# A Minibinder for a Myxococcia Four-Helix Bundle

How do you hold on to a surface that is part helix and part loop, with oily side chains scattered among charged ones? That was the problem posed by this four-helix bundle protein from Myxococcia. Its site included a proline-rich tail, where a binder had to accommodate both greasy rings and exposed polar backbone.

The target: MADTPRFGIRFKGQPANEDHPGPGAIRGEVAAPAARHDRVPIYHSALELAGQAHAVIELAETERFFLRDQLDRKSSLIPQLIAQGLATADMSGRRALFRQARHALTDCATIFDMMLERSSARRDVLDRARSLALALLDQLVPLTTEPPKMW

The starting binder, 81 residues long: DSELRKRLKKLKKFTEKILTNNDEEEVKKNTAEALERLDEFEEAVEEDDELPEEEKKKYRAWINYLRKQLYAFAPMLIADD

The predicted pose of the binder on its target:
């Protein structure tokens, strides 16, 4: 039984995010003030990864254009999908958006792996980006997890 | 259905309203209340001598799931007090 995957990696006290609330508030409020998605820790993590991915792209001038282009596209998409998920009231659609973010994030981590395999230079920047991607994956897991069955 | 099952459905619905609420003060207040209700519900489940262990496992899975949703969504809003 492998049901200890989150053992020792659970933590509390993550930063709040409140700068850009998501749309889609349900009726019942006069001016539906959107929750600021930047108060949710996972959005901040996504922004940090996007910044680090940009640093990787700028330092990898000799890397193949395809990998740099894919990294740019994928890393930029992740915070957008997370913000959209946070703004989505339908819980199934919310999980689907977070799963799309997880897929893009896995692609980013894979691209970092490919660059690390091919390059001996700038490994500290690549290792940091990879570490941020893996930490963000850990943060996404609860948000992508299907609920238990209702009986 | 049982009273415990009805309470779980209410907790699930309350949690979903929190996760989609756009008002920081309501989210902070309601998250604290939801976690308190989850604690009370967990106690009721664990102290129920007539509830089979298999059923308790189902309730624990839901309680843990709802807690993780709340912590992922608003951890700093509930850590102050």
């Amino acid at each position: 039984m492998a049901d200890t995957p989150r053992f020792g990696i659970r933590f509390k006290g993550q930063p709040a995010n409140e700068d850009h609330p998501g749309p889609g508030a349900i009726r019942g409020e006069v001016a539906a003030p959107a929750a600021r998605h930047d108060r949710v820790p996972i959005y901040h993590s996504a922004l940090e990864l996007a910044g680090q991915a940009h640093a990787v792209i700028e330092l990898a001038e000799t890397e193949r254009f395809f990998l740099r282009d894919q990294l740019d596209r994928k890393s930029s998409l992740i915070p957008q999908l997370i913000a959209q998920g946070l703004a989505t009231a339908d819980m199934s659609g919310r999980r689907a958006l977070f799963r799309q973010a997880r897929h893009a994030l896995t692609d980013c981590a894979t691209i970092f792996d490919m660059m690390l395999e091919r390059s001996s230079a700038r490994r500290d920047v690549l290792d940091r980006a990879r570490s941020l991607a893996l930490a963000l994956l850990d943060q996404l897991v609860p948000l992508t997890t299907e609920p238990p069955k209702m009986w | 259905d049982s009273e415990l099952r009805k309470r779980l459905k209410k907790l699930k619905k309350f949690t979903e309203k929190i996760l989609t609420n756009n008002d920081e003060e309501e989210v902070k207040k309601n998250t604290a209340e939801a976690l308190e209700r989850l604690d009370e519900f967990e106690e009721a489940v664990e102290e129920d001598d007539e509830l089979p262990e298999e059923e308790k496992k189902k309730y624990r899975a839901w309680i843990n799931y709802l807690r993780k949703q709340l912590y992922a969504f608003a951890p700093m809003l509930i850590a102050d007090d």

The structures were all modelled, so every effect on binding you will hear about is a prediction, with no measurement behind it.

At the outset, the binder's first and third helices met the target's tail, T145 to W151. The first helix also reached target M91 and R94, while the third lay against target P142, L143, L86 and V40. Each step made one or two substitutions in the best design so far, which I'll call the reference.

## Step 1: E24->Y

We begin in the binder's second helix, where E24 had no lasting contact with the target. Computed against the reference, E24->Y was negative for binding.

The tyrosine reached target R39, but the binder moved, and its R5, L8 and K9 lost contacts with the tail. Making room for the large ring may have cost more than it gained.

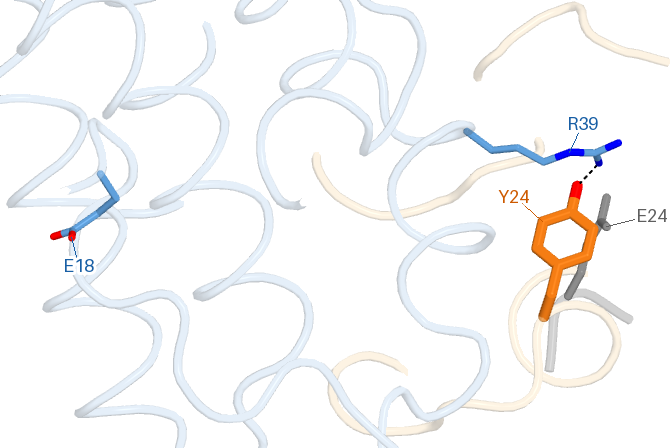
E24->Y near target E18 and R39, with the old side chain gray, the new one orange and target residues blue. Dashes in these pictures mark polar contacts in a single prediction; the text follows the consensus of the predictions, so the two can differ.

## Step 2: A72->Y and P75->Y

Binder A72, in the third helix, rested on target P142 and L143, and P75, in the following loop, on target P41. With tyrosine at both positions, predicted affinity fell sharply.

Y72 kept only target P142, and Y75 found no steady partner. The binder shifted, gaining a hydrogen bond from its Y65 to target R95 but losing tail contacts along its first helix. Probably one or both rings were too bulky.

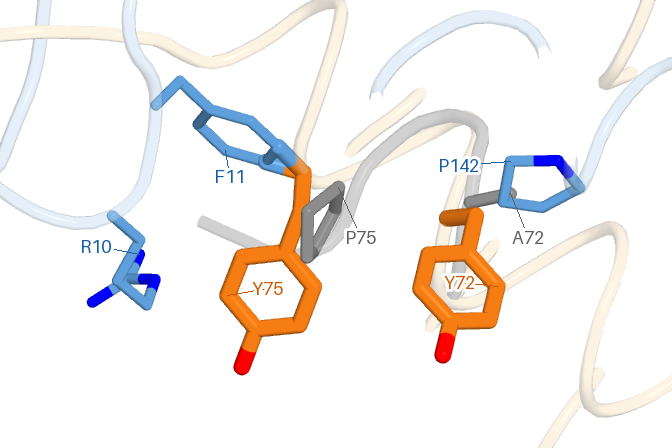
A72->Y and P75->Y with target R10, F11 and P142, the old binder overlaid on the new pose.

## Step 3: L8->V

In the first helix, binder L8 lay against target M150 and W151. The binder carrying L8->V roughly matched the reference in predicted binding.

Valine held only M150, while binder W62 picked up W151. That trade may explain why a smaller hydrophobic residue sufficed.

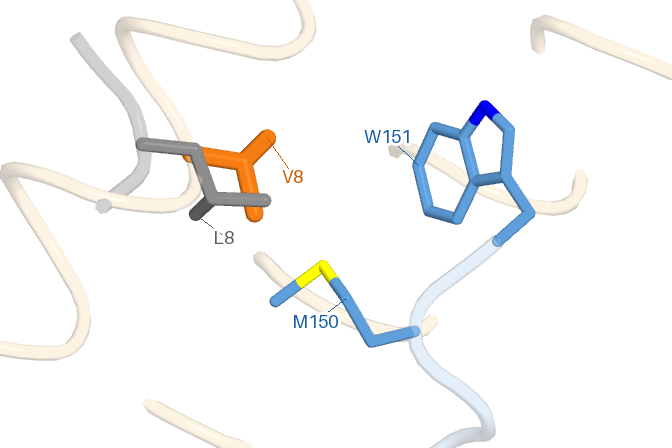
L8->V beside target M150 and W151.

## Step 4: A61->L

Binder A61, in the third helix, touched target P148. With A61->L, the complex was expected to form about as readily.

Leucine met the same proline and nothing new, so its extra carbons apparently added little.

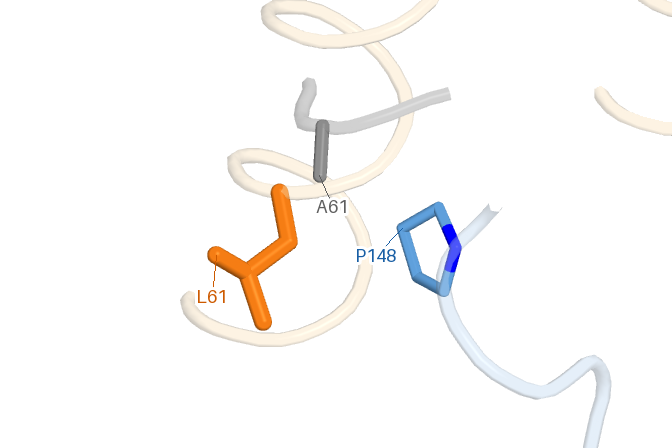
A61->L beside target P148.

## Step 5: Q69->M

Further along that helix, binder Q69 hydrogen-bonded to the backbone of target P142. Given Q69->M, the modelled complex was less stable.

Methionine only grazed target M91 and P142. The binder slid, and although its W62 gained target W151, its K9, F73 and P75 lost contacts. Methionine cannot donate a side-chain hydrogen bond to a carbonyl, so the glutamine had probably helped fix the helix in position.

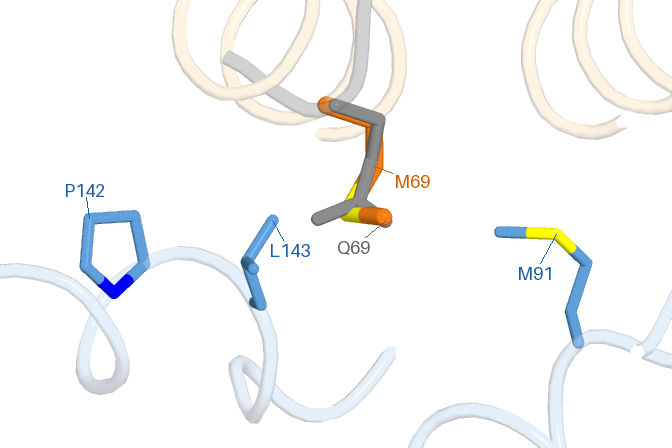
Q69->M among target M91, P142 and L143.

## Step 6: L77->F

Binder L77, in the terminal loop, had no stable partner on the target. The predicted effect of L77->F on binding was neutral.

Phenylalanine found no partner either, which likely left its ring with nothing to contribute.

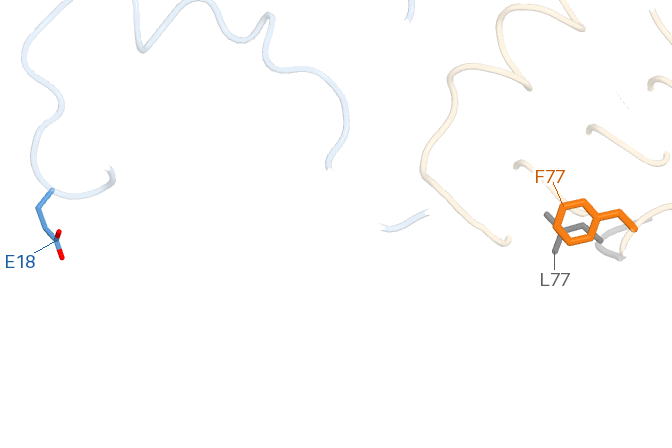
L77->F near target E18.

## Step 7: L19->D and K68->W

Binder L19, in the first helix, leaned on target M91 and hydrogen-bonded through its backbone to target R94. Binder K68, in the third, just brushed target P142. Computed against the reference, the pair was strongly negative for binding.

The binder could not be placed reliably, so the new contacts were unknown. A carboxylate would be a poor neighbor for methionine, and a tryptophan might crowd the interface, but both explanations are guesses.

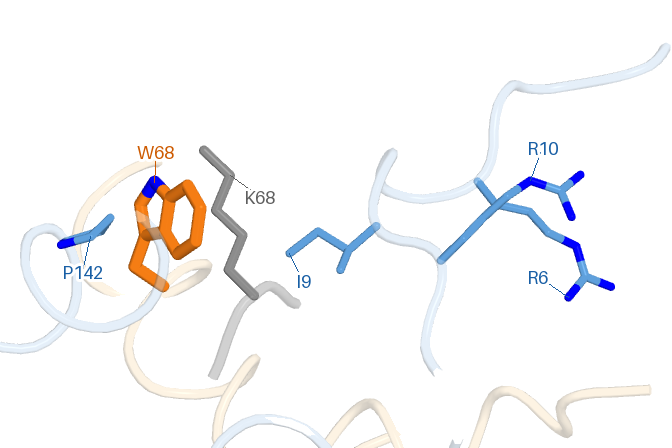
K68->W with target R6, I9, R10 and P142.

## Step 8: E16->M and Y59->L

Binder E16, in the first helix, lay on target M91, and Y59, in the third, on target W151. After both substitutions, predicted affinity was much worse.

M16 still met M91, but L59 moved to target M150. As the pose changed, binder K58 also left W151 for M150, and R5 lost its hydrogen bond to W151. A looser hold on that tryptophan was a plausible cause, though neither substitution was tested alone.

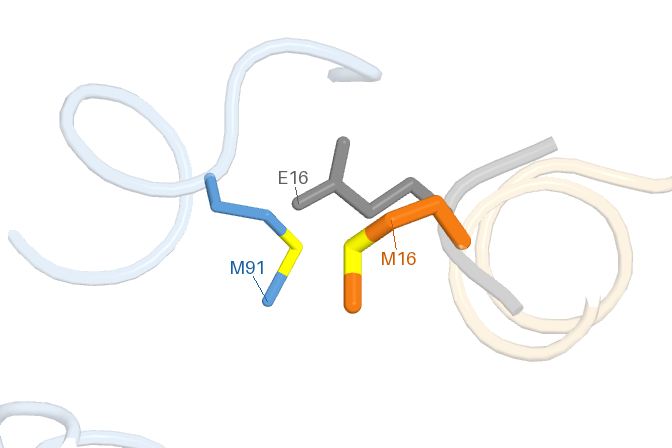
E16->M beside target M91.

## Step 9: E24->P and Y65->W

Binder E24, you'll recall, had no steady contact. Y65, in the third helix, lay along target T145 to P148 and hydrogen-bonded to the T145 backbone. The binder carrying both substitutions outperformed the reference in predicted binding and replaced it.

W65 covered target E146 to P148, hydrogen-bonding to T145 and the E146 backbone. P24 stayed out of contact. In the adjusted pose, binder M76 paired backbones with target I42 and touched Q139, while binder F73 left target L86 and P75 left target P41. The broad indole probably suited the tail's prolines, although P24 may also have helped by stiffening the start of its helix.

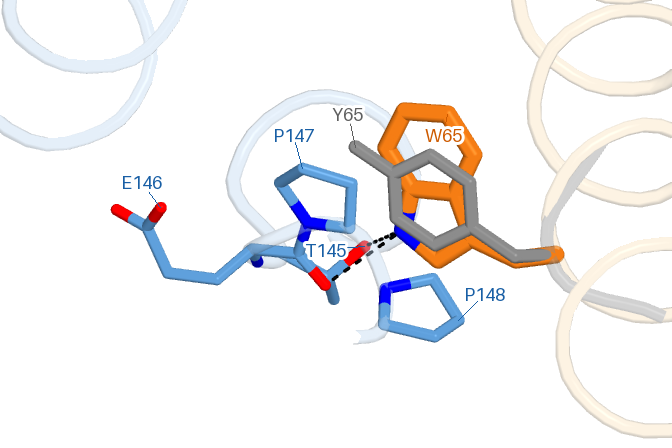
Y65->W along target T145 to P148, the old binder overlaid on the new pose.

## Step 10: D81->S

The binder's C-terminal D81 only skimmed target G13. With D81->S, the complex was predicted to form about as readily as the reference's.

Serine made no persistent contact, suggesting that this end of the chain mattered little.

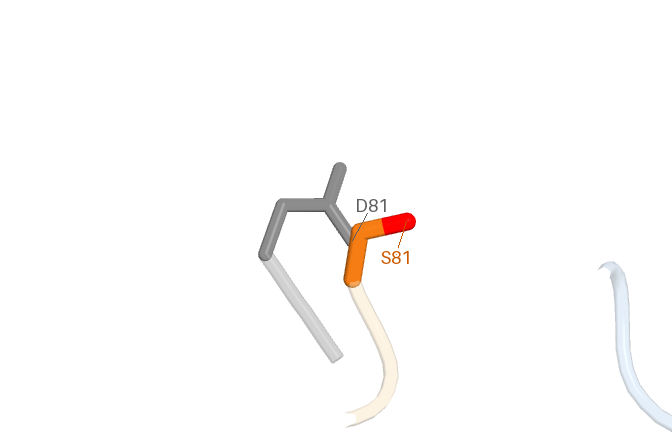
D81->S, the old binder overlaid on the new pose, with no target residue close enough to draw.

## Step 11: R5->M

In the first helix, binder R5 rested on target W151 and hydrogen-bonded to its backbone. Given R5->M, the modelled complex was more stable, and this became the reference.

Methionine lay across both target M150 and W151. The binder resettled, its K12 replacing K9 on M150, while its E55 lost a hydrogen bond to W151 and its M76 left target Q139. Flexible, nonpolar packing on these greasy residues apparently outweighed the lost hydrogen bonds.

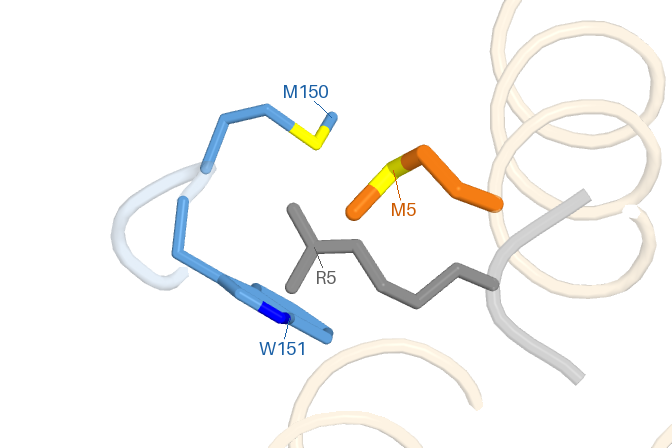
R5->M beside target M150 and W151.

## Step 12: L8->R and W65->Y

Binder L8 still touched target M150 and W151, and W65 covered target E146 to P148, hydrogen-bonding to T145 and E146. The predicted effect of substituting both was a large reduction in binding.

R8 kept leucine's partners, and Y65 resumed its original contacts. Despite some gains elsewhere, binder M5 and K12 lost target M150, and W62 lost target P147. A charge in the greasy cluster, the smaller ring, or both may have loosened the tail.

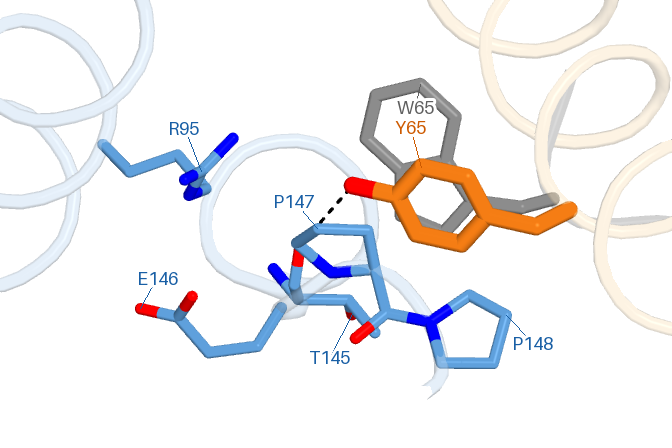
W65->Y with target R95 and T145 to P148.

## Step 13: D23->N and F73->N

Binder D23, in the loop after the first helix, had no regular partner, while F73, in the third helix, sat against target L143. Computed against the reference, the pair was negative for binding.

N23 remained unengaged, and N73 hardly reached target R94 and L143. A small polar amide likely covered the leucine poorly, though losing the charge at binder position 23 could also have mattered.

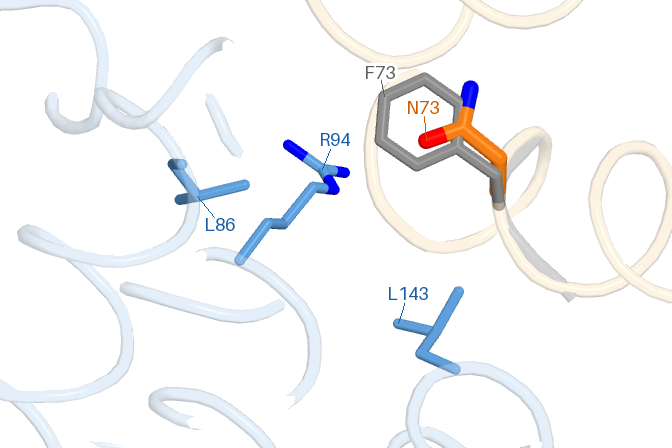
F73->N among target L86, R94 and L143.

## Step 14: L19->F and L77->V

Binder L19 held target M91 and R94 as before, and L77 by now touched target V40. With both substitutions, predicted affinity worsened.

F19 kept leucine's contacts, while V77 only grazed target V40 and P41. At the tail, binder L8 lost target M150 and W62 lost target K149, although binder E55 and W62 gained target W151. These mixed changes did not point to a clear cause.

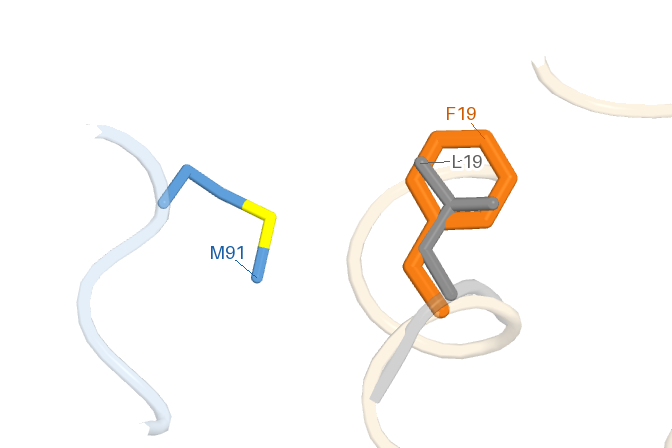
L19->F beside target M91, the old binder overlaid on the new pose.

## Step 15: E16->A and A72->S

Binder E16 lay on target M91, and A72 on target P142 and L143. The binder carrying both substitutions fell far below the reference in predicted binding.

A16 scarcely reached M91, while S72 kept alanine's partners. The binder moved, gaining contacts through its K68 and F73, but its L8 and K12 left target M150, and W62 lost its hydrogen bond to the target K149 backbone. Uncovering M91 or putting a hydroxyl against nonpolar residues could each have contributed.

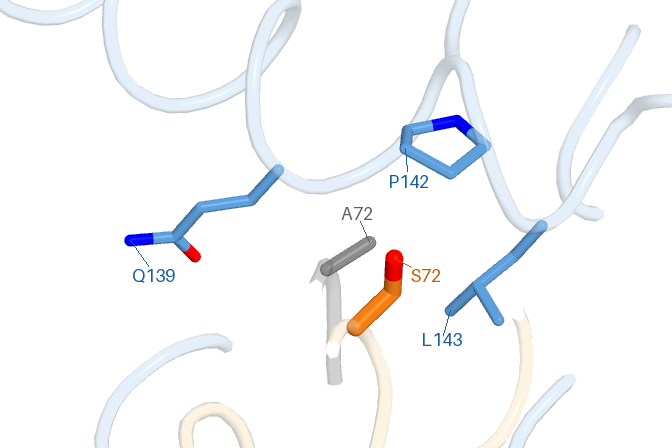
A72->S among target Q139, P142 and L143.

## Step 16: N22->L and M76->P

These were both loop positions: binder N22 touched target A35 and V40, and M76 touched target I42 and L143. With both substitutions, the complex was expected to form more readily, and this design became the reference.

L22 settled against target R36 and V40, while P76 had no sustained contact. In the new pose, binder P24 reached target R39 and F73 regained target V40 and L86, though binder T20 and L77 lost contacts. Leucine plausibly suited the valine and the arginine's hydrocarbon stem, and proline may have reshaped its loop, but their shares could not be separated.

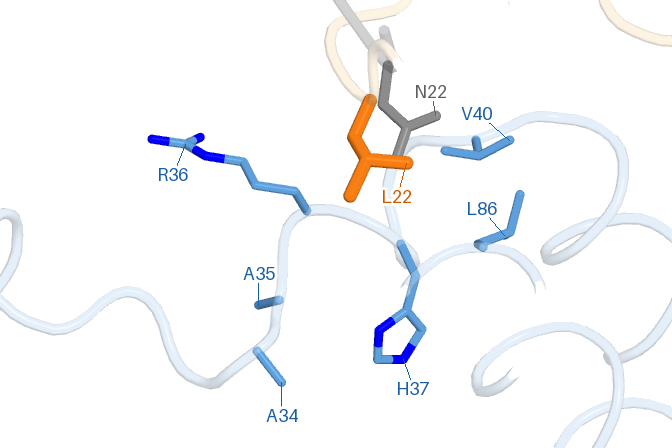
N22->L with target A34 to H37, V40 and L86.

## What this target wants

That last reference was the best design overall, carrying R5->M, N22->L, E24->P, Y65->W and M76->P. Its predicted binding was far better than the starting binder's, and its interface was modelled with confidence.

Its sequence: DSELMKRLKKLKKFTEKILTNLDPEEVKKNTAEALERLDEFEEAVEEDDELPEEEKKKYRAWINWLRKQLYAFAPPLIADD

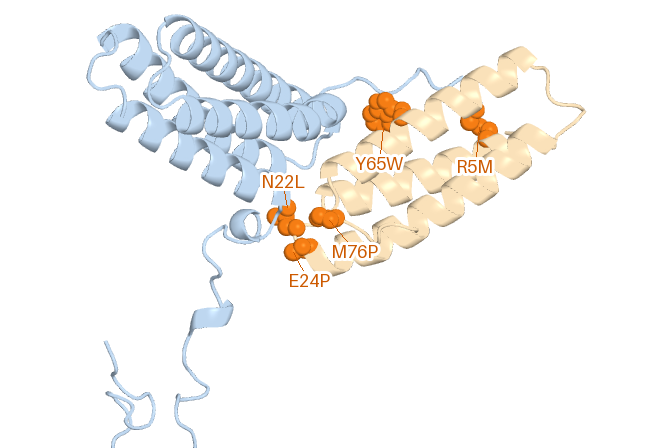
The final complex, with the target pale blue, the binder pale orange and side chains changed from the start as orange spheres.

So what did the predictions favor? At target M150 and W151, they favored nonpolar cover: methionine at binder position 5 and leucine or valine at 8, alongside Y59. Along the tail's prolines, they favored binder W62 and W65, broad rings that could also donate hydrogen bonds. Binder Q69 supplied a polar link to the target P142 backbone.

Elsewhere the evidence came from paired substitutions and was less certain. The predictions favored keeping binder E16 and L19 on target M91, a small nonpolar A72 against target P142 and L143, and an aromatic F73 over target V40, L86 and L143. They also favored binder L22 near target V40, with prolines at binder positions 24 and 76. In that design, binder D23 formed a salt bridge with target R39.

Extra bulk at binder position 61 or 77 brought no predicted gain. The predictions argued against tyrosine at 24 and methionine at 69 and, more tentatively, against charge at 8 or 19, large rings at 72 or 75, and small polar side chains at 72 or 73.